Biochemist: How does a binder grip a patch of strands and loops where aromatic and aliphatic side chains mingle with amides and charges of both signs? The target is HisH, a subunit of imidazole glycerol phosphate synthase from Gammaproteobacteria, and the binder is a nanobody.

Target sequence: MVPHKQRWIRCRERELFDLIKACTQPVLGICLGMQLLGRRSEESNGVDLLGIIDEDVPKMTDFGLPLPHMGWNRVYPQAGNRLFQGIEDGAYFYFVHSYAMPVNPWTIAQCNYGEPFTAAVHKDNFYGVQFHPERSGAAGAKLLKNFLEM

Starting nanobody, numbered sequentially rather than by an antibody scheme: QVQLVESGGGLVQAGGSLRLSCAASRRAGDLKTMAWFRQAPGKEREFVAKIRLDDDYTTYGDSVKGRFTISRDKGKNTVYLQMDSLKPEDTAVYYCAATYIVLYYNSADLYVYWGQGTQVTVSS

Structural biologist: All the structures and binding effects here are computed, and none is measured. Each step is compared with the baseline, the best design so far. Mutations are always in the binder, and I identify target residues as such.

Biochemist: What does I101Y, in CDR3, do?

Structural biologist: It is predicted to be strongly deleterious. Isoleucine nestles against target Q78, T107, I108 and Q110, whereas the tyrosine variant cannot be placed reliably. The ring may be a poor fit for that space.

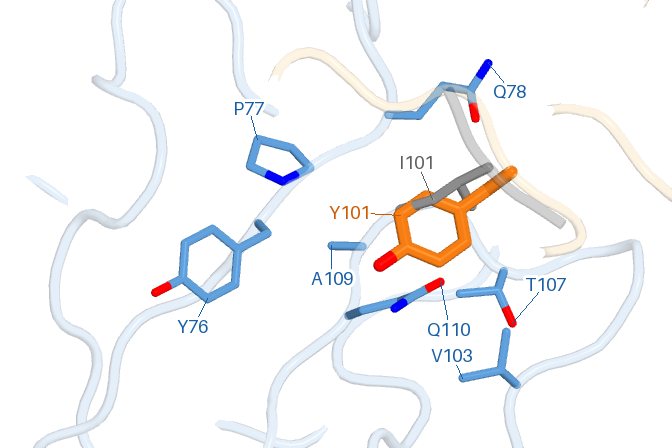
I101Y overlaid on the earlier pose near target Q78, T107 and Q110, with the old side chain gray, the new one orange and target residues blue. Here and below, any dashes link polar atoms that lie close in one sampled model; some don't hold up in repeat predictions, and the text doesn't count them.

Biochemist: And its neighbor, with Y100D?

Structural biologist: Predicted affinity falls sharply. Tyrosine lies across target V103, N104 and P105, a surface that a short, charged aspartate probably cannot cover. No dependable binding arrangement emerges.

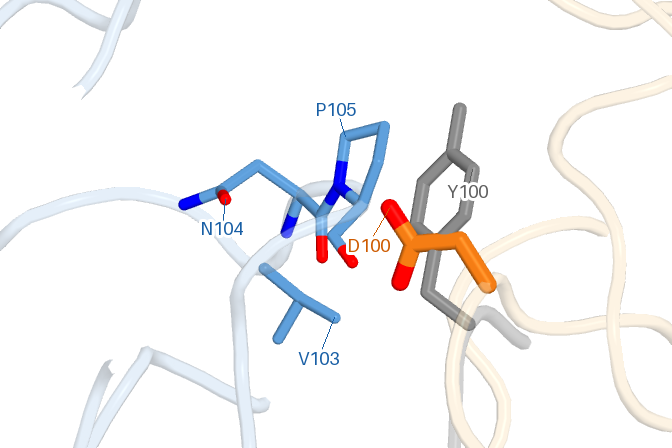
Y100D overlaid on the earlier pose beside target V103, N104 and P105.

Biochemist: What about Y104E, further along CDR3?

Structural biologist: It is expected to enhance affinity, and it joins the baseline. Tyrosine rests against target A79 and D89, while glutamate puts a negative charge near that same aspartate. Like charges should repel, so the contacts don't explain the gain.

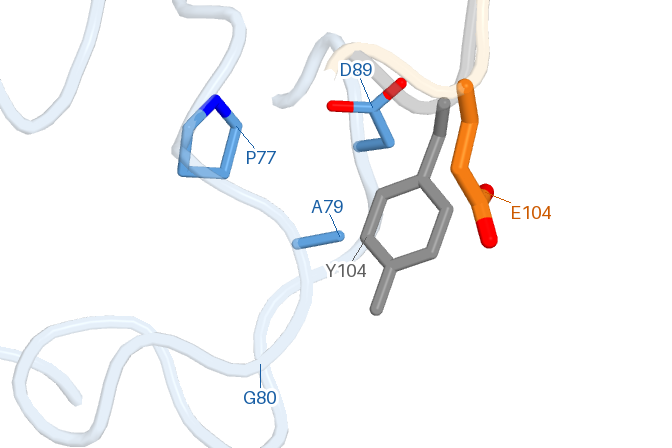
Y104E near target A79 and D89.

Biochemist: How does D30E in CDR1 fare with V112T in CDR3?

Structural biologist: Predicted binding is much weaker. Either acid at position 30 touches target P105. Valine sits against target V103 and P116, but threonine only grazes target V103 and Q110, and binder V102 loses its backbone hydrogen bond to target Q78. A hydroxyl may suit this nonpolar patch poorly, though neither mutation is tested alone.

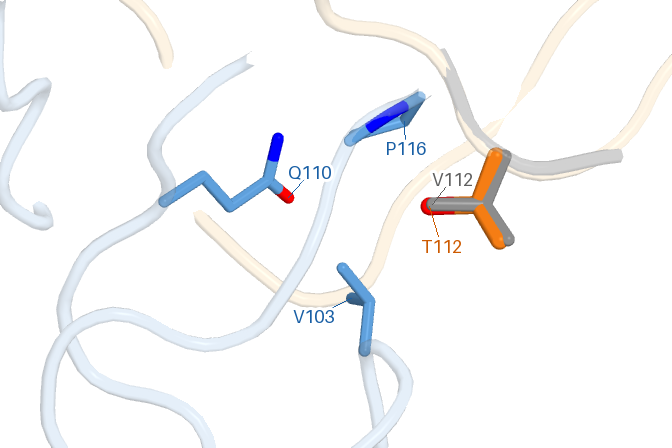
V112T with target V103, Q110 and P116.

Biochemist: And V102A with L110F, both in CDR3?

Structural biologist: The pair is expected to reduce affinity. Alanine keeps the backbone-to-backbone hydrogen bond with target A79, but loses valine's packing against target Q78 and A79 and its bond to that glutamine. Phenylalanine, like leucine, touches target Y76 and bonds through its backbone to target Q110. Binder E104 gains contact with target A79. The losses at 102 are a plausible cause, but an unproven one.

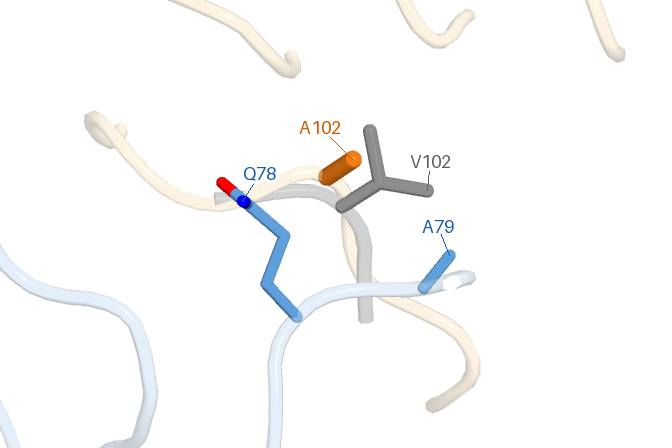
V102A beside target Q78 and A79.

Biochemist: What happens with D109L, also in CDR3?

Structural biologist: It is predicted to be neutral, so the baseline keeps aspartate. Both residues hydrogen-bond to target N112 through the backbone, which suggests that the carboxylate matters little.

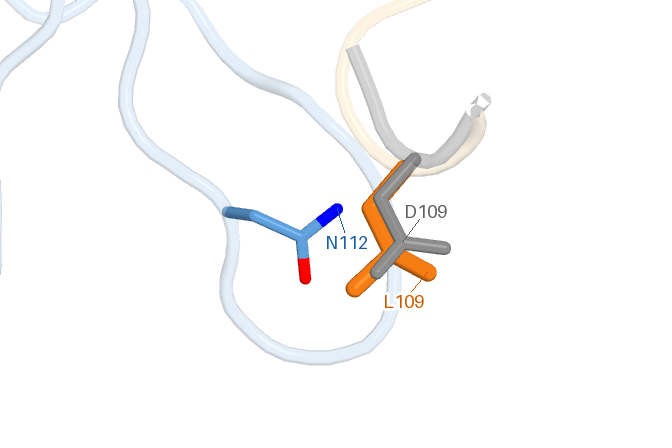
D109L next to target N112.

Biochemist: Suppose I101F is combined with D109T?

Structural biologist: That is predicted to be very harmful. In the baseline, I101 contacts target Q78, T107 and Q110, and D109 bonds to target N112. The variant's placement is too uncertain to assign contacts. Given I101Y, I suspect the ring.

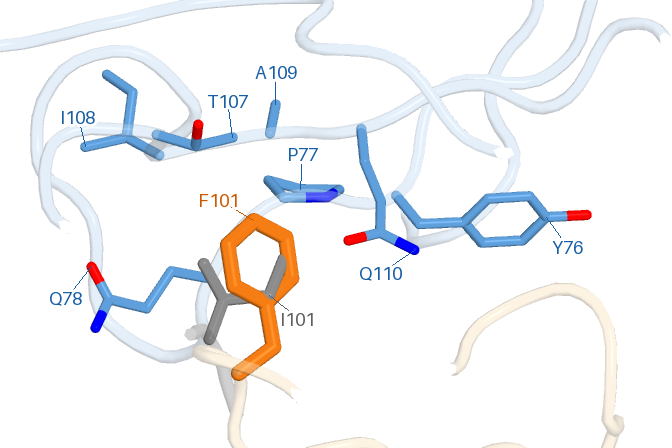
I101F among target Q78, T107 and Q110.

Biochemist: What of Y100L together with L103D?

Structural biologist: Predicted affinity falls steeply. Binder Y100 covers target V103, N104 and P105, and binder L103, in the same loop, leans on target Y76. With both replaced, there is no trustworthy model of the complex. Losing the ring, putting a charge at a hydrophobic contact, or both could be responsible.

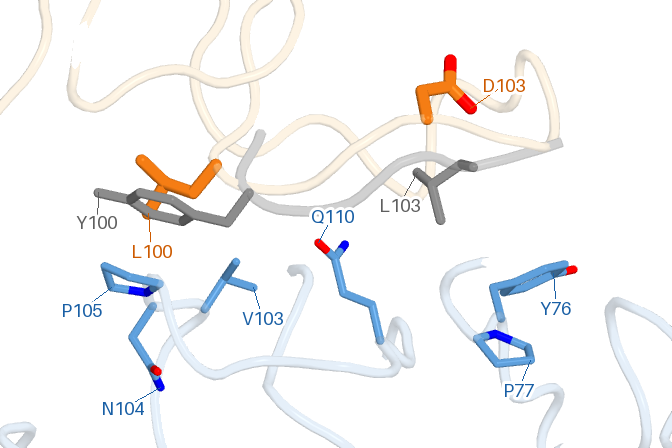
Y100L and L103D with target Y76, V103, N104 and P105.

Biochemist: And I101T paired with D109W?

Structural biologist: They are expected to reduce affinity greatly. Threonine still touches target T107 and hydrogen-bonds to target Q110, but no longer reaches target Q78. Tryptophan trades the backbone bond at 109 for packing against target Y76, C111, N112 and P116, and binder E104 picks up target A79. Meanwhile, binder T99 and V102 lose their bonds to target Q110 and Q78 respectively, and binder L110 leaves target Y76. The new contacts apparently cannot make up for that wider disruption.

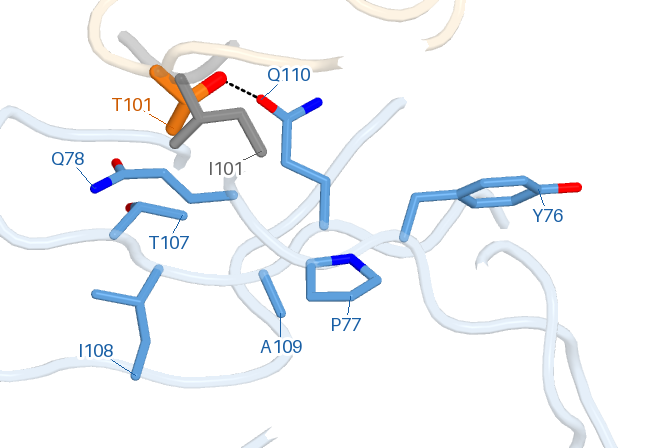
I101T near target Q78, T107 and Q110.

Biochemist: What does I101F do alone?

Structural biologist: Predicted binding is far weaker. Isoleucine's fit against target Q78, T107 and Q110 gives way to an uncertain placement, even without D109T. Together with the tyrosine and threonine variants, this suggests a spot suited to a medium-sized aliphatic side chain.

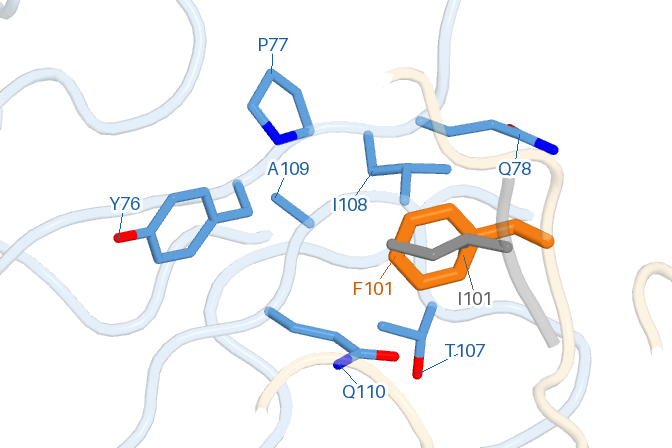
I101F with target Q78, T107, I108 and Q110.

Biochemist: How about Y100G?

Structural biologist: It is predicted to be highly deleterious. Glycine leaves no side chain to cover target V103, N104 and P105, and the complex cannot be modelled convincingly. Aspartate, leucine and glycine all lack the broad ring, which is probably what this surface favors.

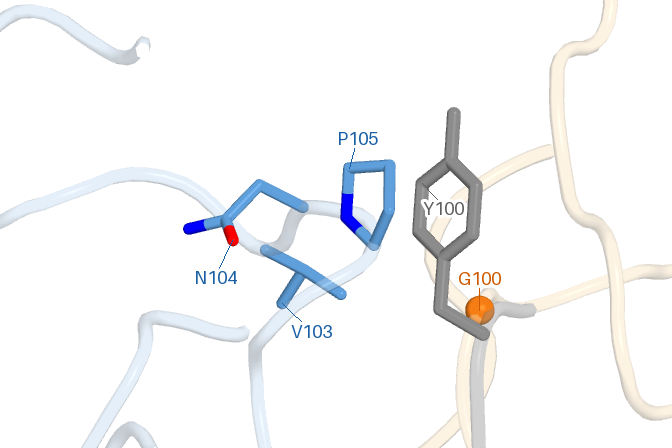
Y100G beside target V103, N104 and P105.

Biochemist: And L103P?

Structural biologist: Predicted affinity falls a long way. Leucine contacts target Y76, while the proline variant has no reliable position on the target. Proline may remove that packing or distort the loop, since it restricts the backbone.

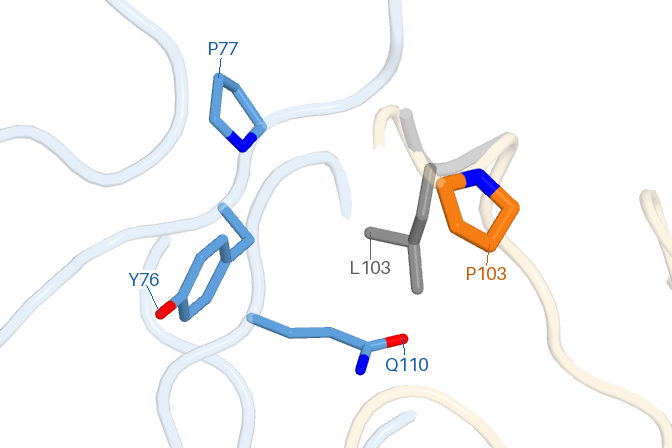
L103P overlaid on the earlier pose near target Y76, P77 and Q110.

Biochemist: What comes of E104F?

Structural biologist: It is predicted to be harmful, so glutamate stays. Phenylalanine removes the like-charge pairing with target D89 and packs against target A79 and D89, as the original tyrosine does. Both aromatics fare worse than glutamate, perhaps because the position favors a polar group, though the contacts don't show why.

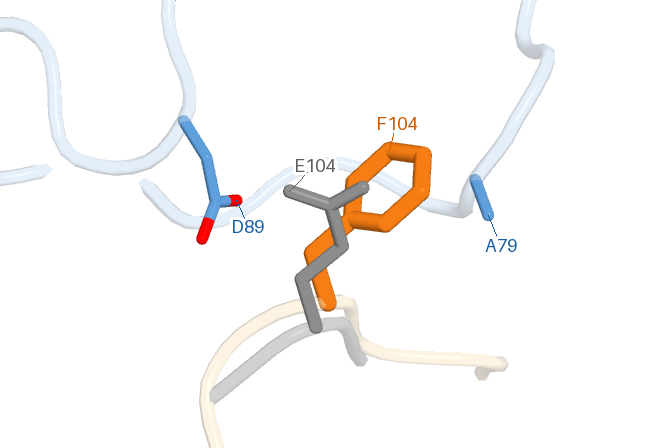
E104F next to target A79 and D89.

Biochemist: And T99Y, near the start of CDR3?

Structural biologist: It is expected to reduce affinity severely. Threonine hydrogen-bonds to target Q110, and with tyrosine no credible complex appears. Both carry a hydroxyl, but tyrosine's sits beyond a bulky ring and probably cannot serve the same role.

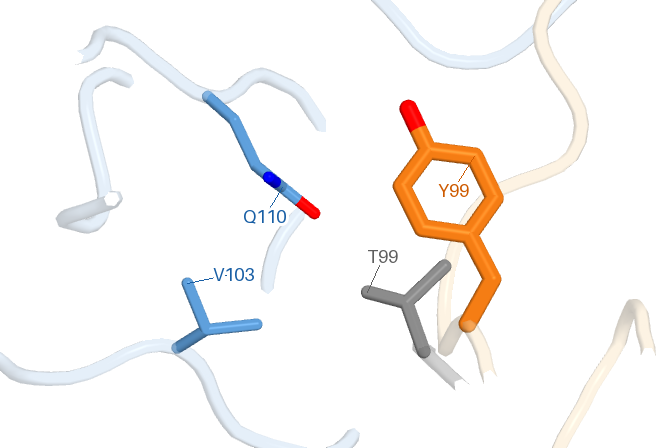
T99Y near target V103 and Q110.

Biochemist: What does Y105R do, in the middle of CDR3?

Structural biologist: Predicted affinity rises, and the mutation is carried forward. Tyrosine lies against target Y76 and D89. Arginine keeps the contact with target Y76 and makes both a salt bridge to target D89 and a hydrogen bond to its backbone. These seem to outweigh the nearby positive charge of target R74.

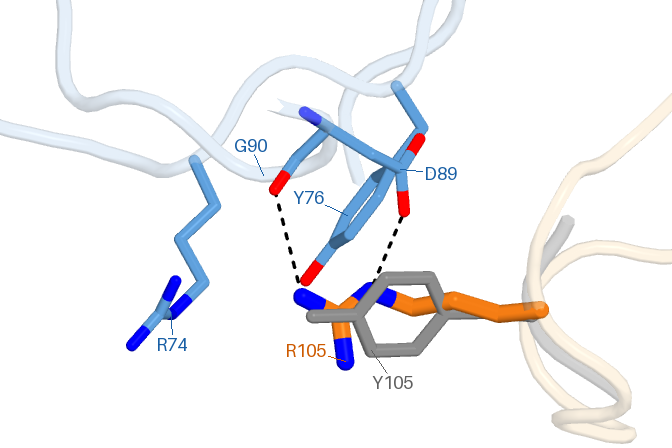
Y105R with target R74, Y76 and D89.

Biochemist: And R105N from there?

Structural biologist: It is predicted to be harmless, with no clear gain, so arginine remains. Asparagine touches target Y76 and hydrogen-bonds to target D89, giving up the salt bridge but also the like charge near target R74. A polar bond to that aspartate may therefore be enough.

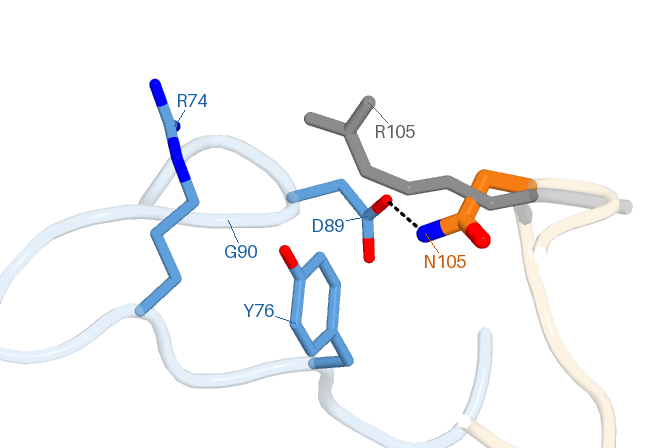
R105N with target R74, Y76 and D89.

Biochemist: How does D109F fare with V112P?

Structural biologist: The pair is predicted to be beneficial and enters the baseline. Phenylalanine retains the backbone bond to target N112 and adds packing against target Y76 and N112. Proline, like valine, rests on target V103 and P116. In CDR1, binder R27 gains a hydrogen bond to the backbone of target D54, a salt bridge with target E55 and contact with target P105. Extra packing or a stiffer loop could contribute, but this step cannot separate the two mutations.

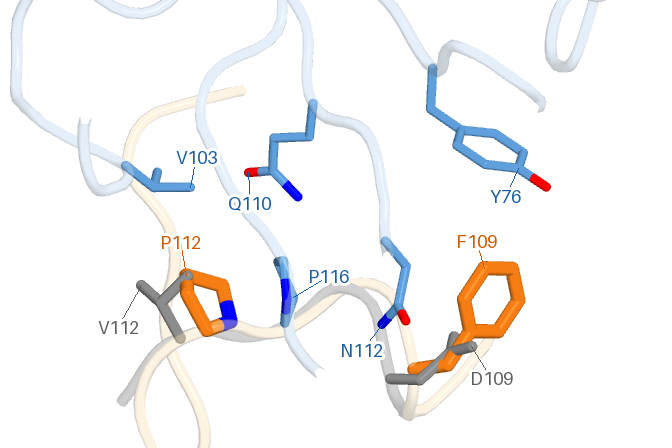
D109F and V112P with target Y76, V103, N112 and P116.

Biochemist: Which design is best overall?

Structural biologist: The one carrying Y104E, Y105R, D109F and V112P. Its predicted binding is far stronger than the starting design's, and its interface is modelled with confidence.

Final sequence: QVQLVESGGGLVQAGGSLRLSCAASRRAGDLKTMAWFRQAPGKEREFVAKIRLDDDYTTYGDSVKGRFTISRDKGKNTVYLQMDSLKPEDTAVYYCAATYIVLERNSAFLYPYWGQGTQVTVSS

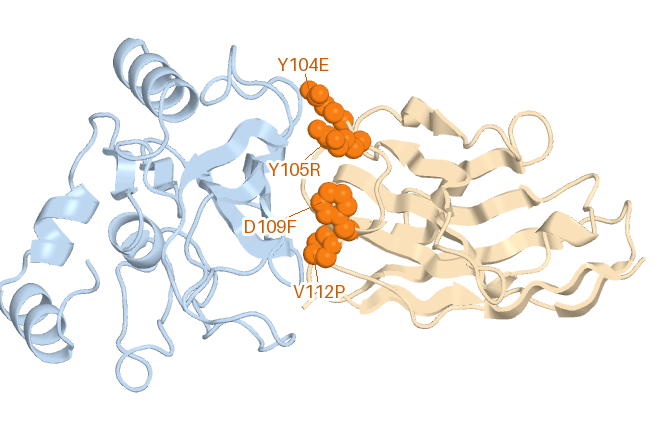
The whole final complex, with the target pale blue, the binder pale orange and the side chains that differ from the start as orange spheres.

Biochemist: So what does this target want from a binder?

Structural biologist: The predictions favor an interface carried by CDR3, with support from R27 and D30 in CDR1. At its core are a small hydrogen-bonding residue at binder position 99, an aromatic ring at 100 over target V103 to P105, and branched aliphatic residues at 101 to 103. The backbone at binder positions 102, 109 and 110 supplies further hydrogen bonds.

Around that core, they favor glutamate over an aromatic at 104, and arginine or asparagine at 105 to bond with target D89. Phenylalanine at 109 and proline at 112 are favored as a pair. They argue against rings at 99 or 101, loss of the ring at 100 and proline at 103. On the less certain evidence of paired mutations, they also discourage shrinking 102 or putting polar groups at 101, 103 or 112.